Antibody mutations against a bacterial glutaredoxin domain-containing protein

The target is a bacterial glutaredoxin domain-containing protein: MAETAILYRMVLPDHTCPFGVRAKAMLESAGFDVDDRILRTRDEVEALEQQLGVETTPQIFIDGERIGGSDALERYLASVG

We start from this antibody Fv, its heavy (HC) and light (LC) chains each numbered sequentially: VH: QVQLVQSGAEVKKPGASVKVSCKGSGYLFTAYFIHWVRQAPGQRLEWIGEILPKKGETKYNQKFKGRVTLTVDISASTAYMELSSLRSEDTAVYYCARDGVSFAFDIWGQGTLVTVSS VL: DVVMTQSPLSLPVTPGEPASISCRSSQSLRYRHYGDGLNWYLQKPGQSPQLLIYGGSNRASGVPDRFSGSGSGTDFTLKISRVEAEDVGVYYCMQYAQDPYTFGQGTKVEIK

The two are predicted to dock like this:
């Protein structure tokens, strides 16, 4: 049974966050089932960032625990490997 | 420890091809992009392209499109760069580097000198 | 392609003194929700490049805190608060905001 990761990432009408695309690929390569939560407007992105107290996307949760953004995910996966 | 180990130096004639290998160890190979970068003598670093090992998806600097092919053997944790139709100006040290999600090339191979001379 | 311009190209320094390297891009590297697409690398003599700073200002693992990156948009600075002999080599900025990724010319730092 694959572990589930929640991924919040920005996909605007004319721009897709490249960090979000790569976070999804990294999680899939590590064997996670990715719950891909796409933020489609700047208001949605800002609301999520305000809720979490962050200034960037993507944001990742694994087993309900906040992992953080792209660099935190990379460190997390290095630590469990 | 995390490392990338490249194949040895090559001497080629104009018009030939070269294939450089880059073996990764100590990390989940399929989770990281492999980038290729070269440095001609006395010149700046120049990005060639990238490959995501799990999907084989590539992106190339258009300067090299048509002459460069990036591939991966996942079972060997090895990436390859093949450059065809070699010219003297392709003489350079070729590096591989890994990158996860931060676009930070944090681990580099030792470099492979490719010399193209008639 | 985004052109990356470094200054100075040669920087002789006295050990213990500060050093500052400028990197300017021909286009903004800023994305509001994920920062600046700018890294700094050091290539010591005879070695592969090594990552110093990513995303404009984040120190890579193991990099001493005498190194700092600042700036945003088109103008970026790498500072070494107190140069040590081991800091000699060529410093490169690299942008990854636009394809293809491009590097600056390099700044050669050497002890005078």
């Amino acid at each position: 049974m694959a572990e589930t990761a929640i991924l919040y990432r920005m996909v605007l009408p004319d721009h897709t966050c490249p960090f979000g695309v790569r976070a999804k690929a990294m999680l899939e390569s590590a064997g996670f089932d990715v719950d891909d939560r796409i933020l489609r407007t700047r208001d949605e992105v800002e609301a999520l960032e305000q809720q979490l107290g962050v200034e960037t996307t993507p944001q990742i949760f694994i087993d309900g625990e906040r992992i953080g953004g792209s660099d935190a995910l990379e460190r997390y996966l290095a630590s469990v490997g | 420890q995390v490392q990338l180990v490249q194949s040895g130096a090559e001497v080629k004639k104009p018009g030939a091809s070269v294939k450089v290998s880059c073996k990764g160890s100590g990390y989940l190979f399929t989770a990281y992009f492999i980038h290729w970068v070269r440095q001609a003598p006395g010149q700046r670093l120049e990005w060639i392209g990238e490959i995501l090992p799990k999907k084989g998806e590539t992106k190339y600097n258009q300067k090299f499109k048509g002459r460069v092919t990036l591939t991966v053997d996942i079972s060997a944790s090895t990436a390859y760069m093949e450059l065809s139709s070699l010219r003297s100006e392709d003489t350079a040290v070729y590096y591989c580097a890994r990158d996860g999600v931060s676009f930070a090339f944090d681990i580099w191979g030792q470099g492979t000198l490719v010399t193209v001379s008639s | 392609d985004v052109v990356m311009t470094q200054s100075p190209l040669s920087l002789p320094v006295t050990p213990g003194e500060p050093a500052s390297i400028s990197c300017r891009s021909s286009q903004s590297l800023r994305y509001r929700h994920y920062g600046d697409g700018l890294n700094w690398y050091l290539q010591k003599p005879g070695q592969s490049p090594q990552l110093l700073i990513y995303g404009g200002s984040n120190r890579a693992s193991g990099v001493p805190d005498r190194f700092s990156g600042s700036g945003s948009g088109t103008d970026f600075t790498l500072k070494i608060s107190r140069v040590e002999a081991e800091d000699v080599g060529v410093y490169y900025c690299m942008q990854y905001a636009q394809d293809p990724y491009t590097f600056g010319q390099g700044t050669k730092v050497e002890i005078k």

All structures and outcomes here are model predictions, so experiments might show something different.

1. We begin with HC D99→W + HC V101→Q + LC Y54→W. On the target, the aspartate pairs with R22, the valine nestles among R22, A23, M26 and S70, and the tyrosine hydrogen-bonds to D71. The variant is inferior by the score, so the start remains our template, the best design so far. It cannot be placed reliably, leaving us no contacts to explain why.

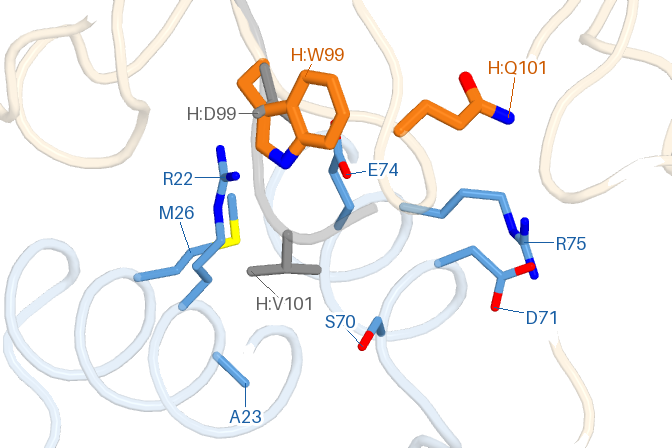
HC V101→Q + HC D99→W are overlaid on the earlier pose near R22, M26 and E74, with old side chains gray, new ones orange and target residues blue. In every panel, a dashed line is a polar contact in that particular model; only those that persist from model to model count as bonds in the text.

2. Next comes HC S102→T + LC G35→P. The serine hydrogen-bonds to target E74; the glycine has no stable partner. This pair is superior by the score and enters the template. Threonine rests against target D71, while proline, still without a partner, may stiffen its loop. Either could be responsible.

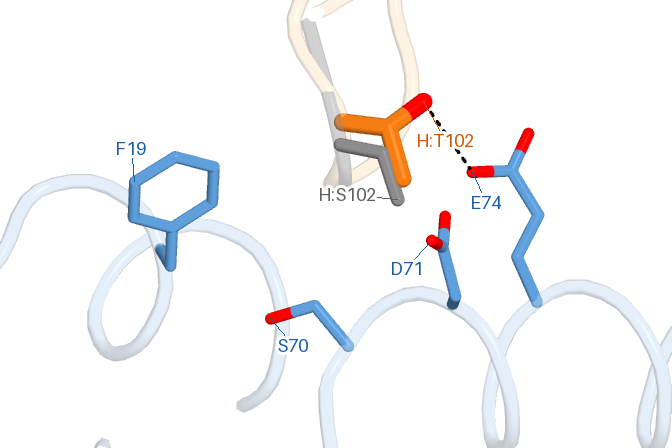
HC S102→T is shown beside target S70, D71 and E74.

3. In HC L28→R + HC A31→V + HC Y32→F, the leucine touches target A30 and the other two touch M26. By the score, the result is far superior, and we keep all three. Arginine hydrogen-bonds to the target's A30 backbone, valine covers M26, A30 and L77, and phenylalanine reaches M26, L77 and A78. Together they probably bury this hydrophobic helical surface more fully.

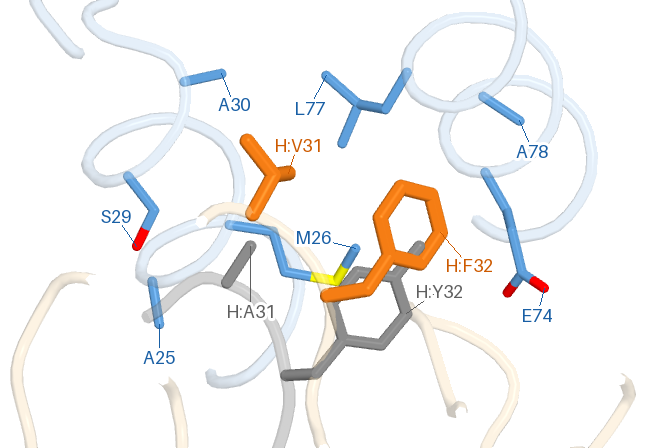
HC A31→V + HC Y32→F face target M26, A30, L77 and A78.

4. Now take HC L52→V + HC K54→S + LC Y34→L. The HC residues touch target A25 and S29, respectively; the tyrosine contacts M10 and T56 and hydrogen-bonds to R42 and E49. The combination scores as inferior, and the template stands. Serine gains a hydrogen bond to target S29, but valine only grazes that residue and leucine retains just M10, so the losses probably outweigh the gain.

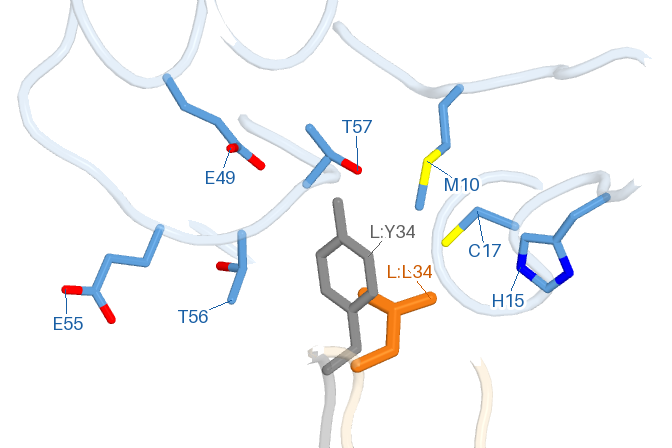
LC Y34→L appears among target M10, E49 and T56.

5. This step tries HC L52→F + HC K54→G + LC R32→E. The old residues lie against target A25, S29 and R42, respectively. It proves superior by the score and becomes the template. Phenylalanine spans target A25, M26 and S29, perhaps using room left by glycine, and glutamate turns a repulsion with R42 into a salt bridge, though near the negative E46. Both packing and charge may contribute.

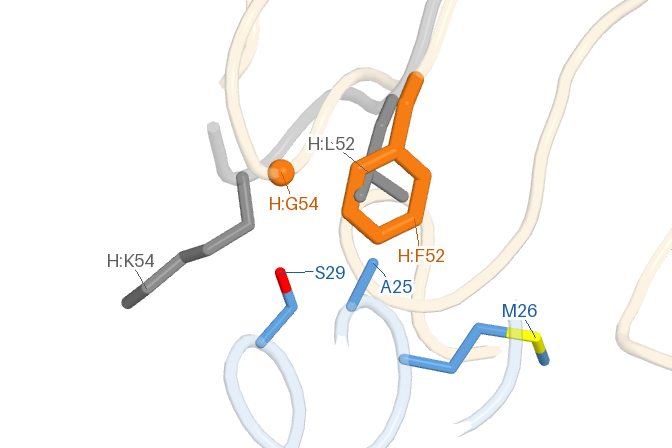
HC L52→F + HC K54→G sit by target A25, M26 and S29.

6. With HC K55→I + LC Y101→R, we replace a lysine salt-bridged to target E28 and a tyrosine that grazes R22. The score marks this as far inferior, and we discard it. Isoleucine finds no lasting contact, and arginine brings positive charge near target R22. Poorer charge matching is the likely cause.

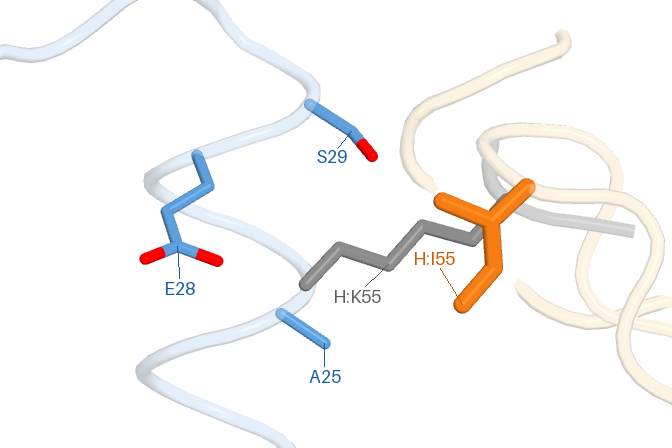
HC K55→I is drawn with target A25, E28 and S29.

7. Consider HC G100→R + LC N58→Y. The glycine backbone hydrogen-bonds to target R22, and the asparagine brushes D71. This variant is far inferior to the template by the score. No dependable pose emerges, so crowding or repulsion near target R22 is only a guess.

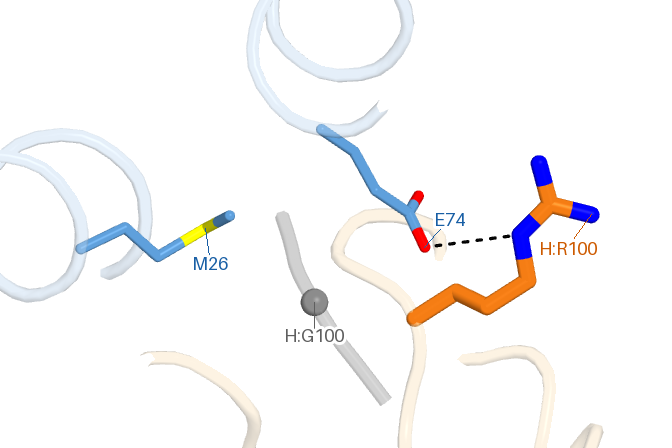
HC G100→R is shown with target M26 and E74.

8. LC E32→D shortens the side chain that pairs with target R42. The score is about level, so glutamate stays. Aspartate only skims target M10 and R42; losing the bridge may be offset by less repulsion from E46.

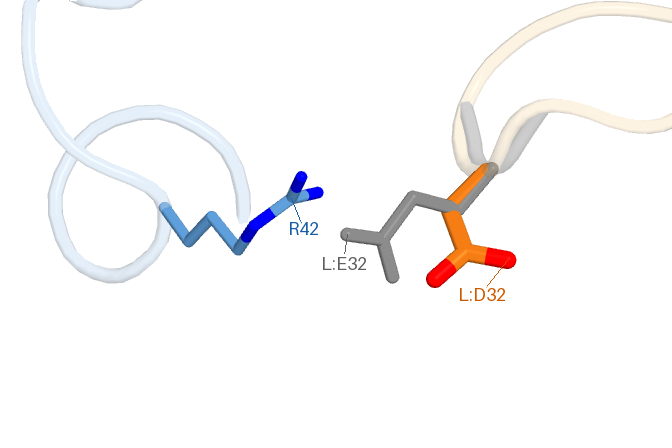
LC E32→D appears beside target R42.

9. HC D99→S removes a charge that forms a salt bridge with target R22. The mutation is superior by the score, and we carry it forward. Serine holds the same arginine through a hydrogen bond. Since HC E50 pairs with it too, a small neutral partner may be cheaper to bury than a second acid.

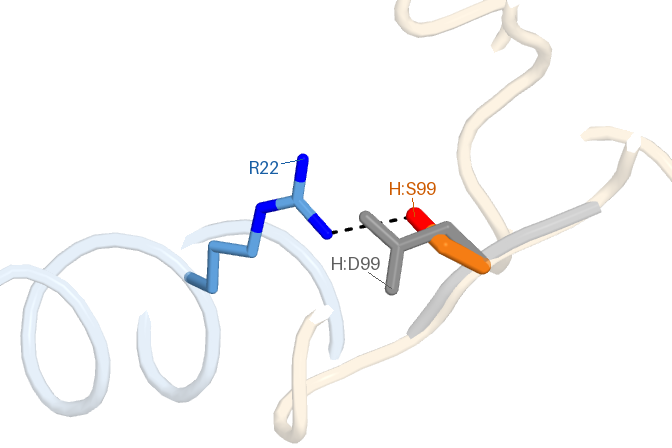
HC D99→S is drawn next to target R22.

10. HC T30→N alters a residue in faint contact with target S29. We see essentially no change in the score and keep the template. Asparagine hydrogen-bonds to the target's S29 backbone, perhaps merely replacing a bond to water.

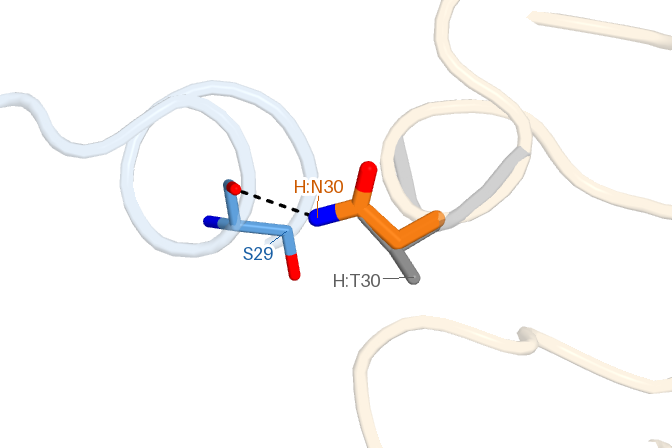
HC T30→N lies near target S29.

11. HC T30→N + LC Y34→G repeats that mutation and removes a ring lying against target M10, H15, C17, P18 and F19. The pair scores about the same and is not adopted. The asparagine's bond returns, and glycine makes little contact, but LC Y31 and LC Y96 settle onto target F19, possibly compensating.

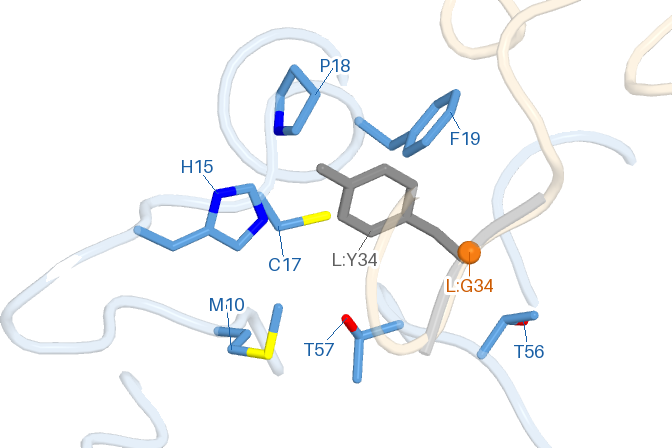
LC Y34→G is shown among target M10, H15, P18 and F19.

12. HC F103→I replaces a ring resting on target P18, F19 and R22. By the score it is comparable, and phenylalanine stays. Isoleucine keeps only target R22, while LC Y31 picks up F19, which may cushion the loss.

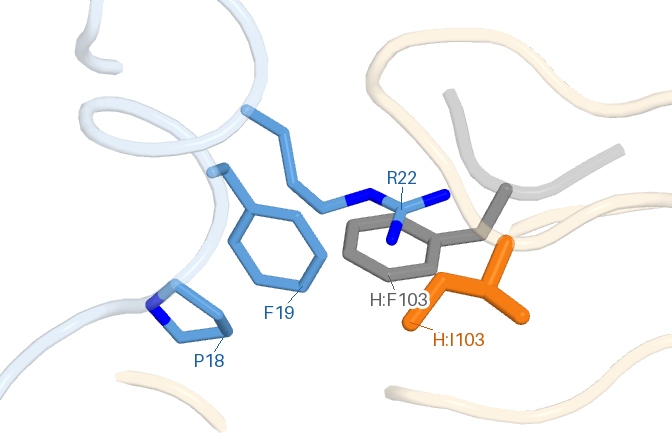
HC F103→I faces target P18, F19 and R22.

13. HC R28→L restores the starting residue where arginine now touches target V80 and G81 and hydrogen-bonds to the L77 and V80 backbones. The score hardly moves, so the template holds. Leucine keeps the packing without the bonds, suggesting those bonds add little.

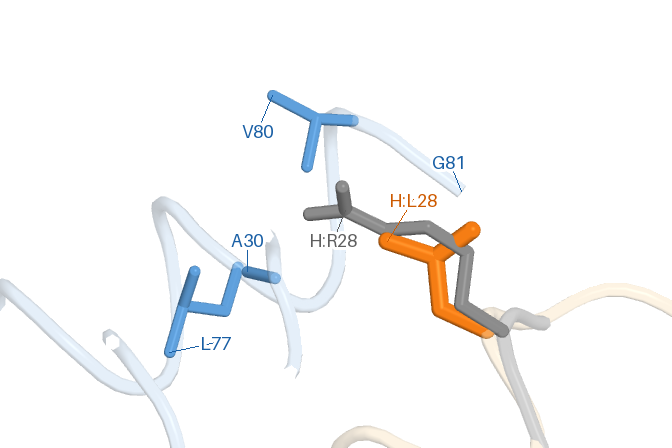
HC R28→L appears near target L77, V80 and G81.

14. In HC V31→Y + LC Y96→D, the valine sits on target M26, A30 and L77, and the tyrosine brushes F19. The outcome is far inferior by the score, and we keep neither. The new tyrosine trades target M26 for S29, and aspartate has no steady partner. The ring may be too bulky, or the acid may be unwelcome near target F19.

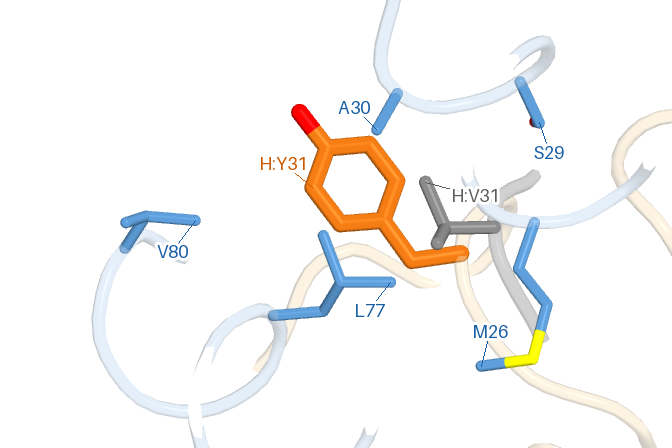
HC V31→Y is drawn among target M26, S29, A30 and L77.

15. LC Y54→P changes a framework residue that leans on target D71 and hydrogen-bonds to it. This is inferior by the score, so tyrosine stays. Proline loses both interactions, and HC T102 also loses its packing there, which probably explains the decline.

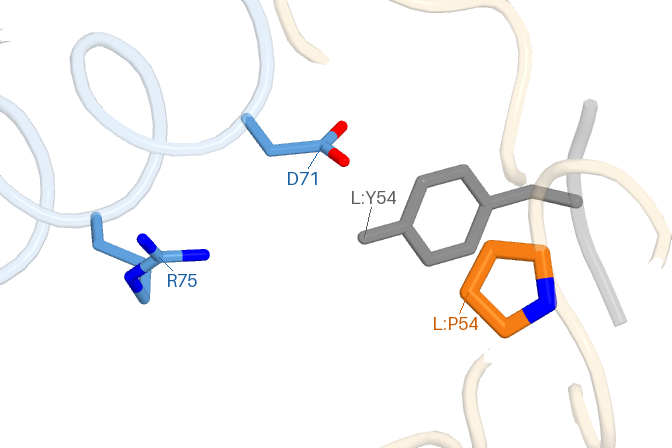
LC Y54→P is shown with target D71 and R75.

16. LC Y31→S trims a side chain that touches target M10 and H15 and hydrogen-bonds to R42. The score is much the same, leaving the template unchanged. Serine makes no lasting contact, and the contacts do not explain why that is tolerated.

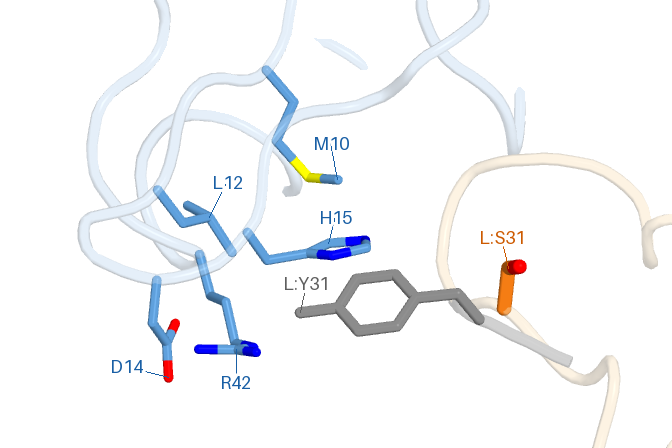
LC Y31→S appears with target M10, H15 and R42.

The best design is the template from step 9, far superior to the start by the score. It carries HC L28→R + A31→V + Y32→F + L52→F + K54→G + D99→S + S102→T and LC R32→E + G35→P: VH: QVQLVQSGAEVKKPGASVKVSCKGSGYRFTVFFIHWVRQAPGQRLEWIGEIFPGKGETKYNQKFKGRVTLTVDISASTAYMELSSLRSEDTAVYYCARSGVTFAFDIWGQGTLVTVSS VL: DVVMTQSPLSLPVTPGEPASISCRSSQSLRYEHYPDGLNWYLQKPGQSPQLLIYGGSNRASGVPDRFSGSGSGTDFTLKISRVEAEDVGVYYCMQYAQDPYTFGQGTKVEIK

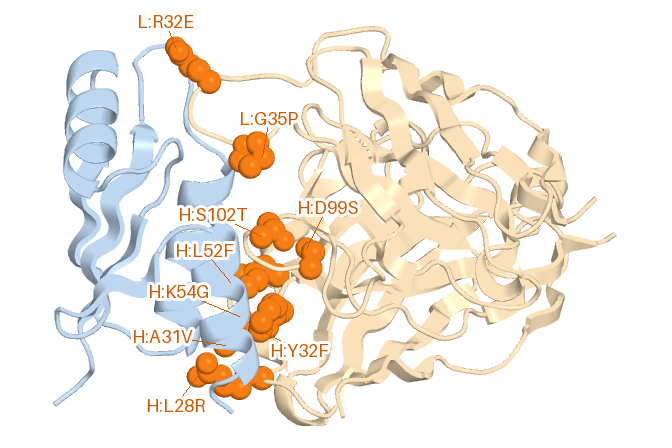
The final complex shows the target in pale blue, the antibody in pale orange and mutated side chains as orange spheres.

So what does this target want? The predictions favor hydrophobic cover for its helical patch around M26, A30 and L77, supplied by HC V31, F32 and F52, though these arrived in groups of mutations. Around target R22, they favor a small polar residue at HC 99, the one gain isolated by a single mutation, alongside HC E50 and G100. They also favor retaining HC V101, HC T102 and LC Y54 against the target helix from S70 to E74, and HC K55 opposite target E28.

The predictions are more tolerant at HC 28, 30 and 103 and LC 31, and accept either acid at LC 32. They disfavor proline at LC 54 and, judging from combined mutations, bulk at HC 31, 99 or 100 and added positive charge near target R22.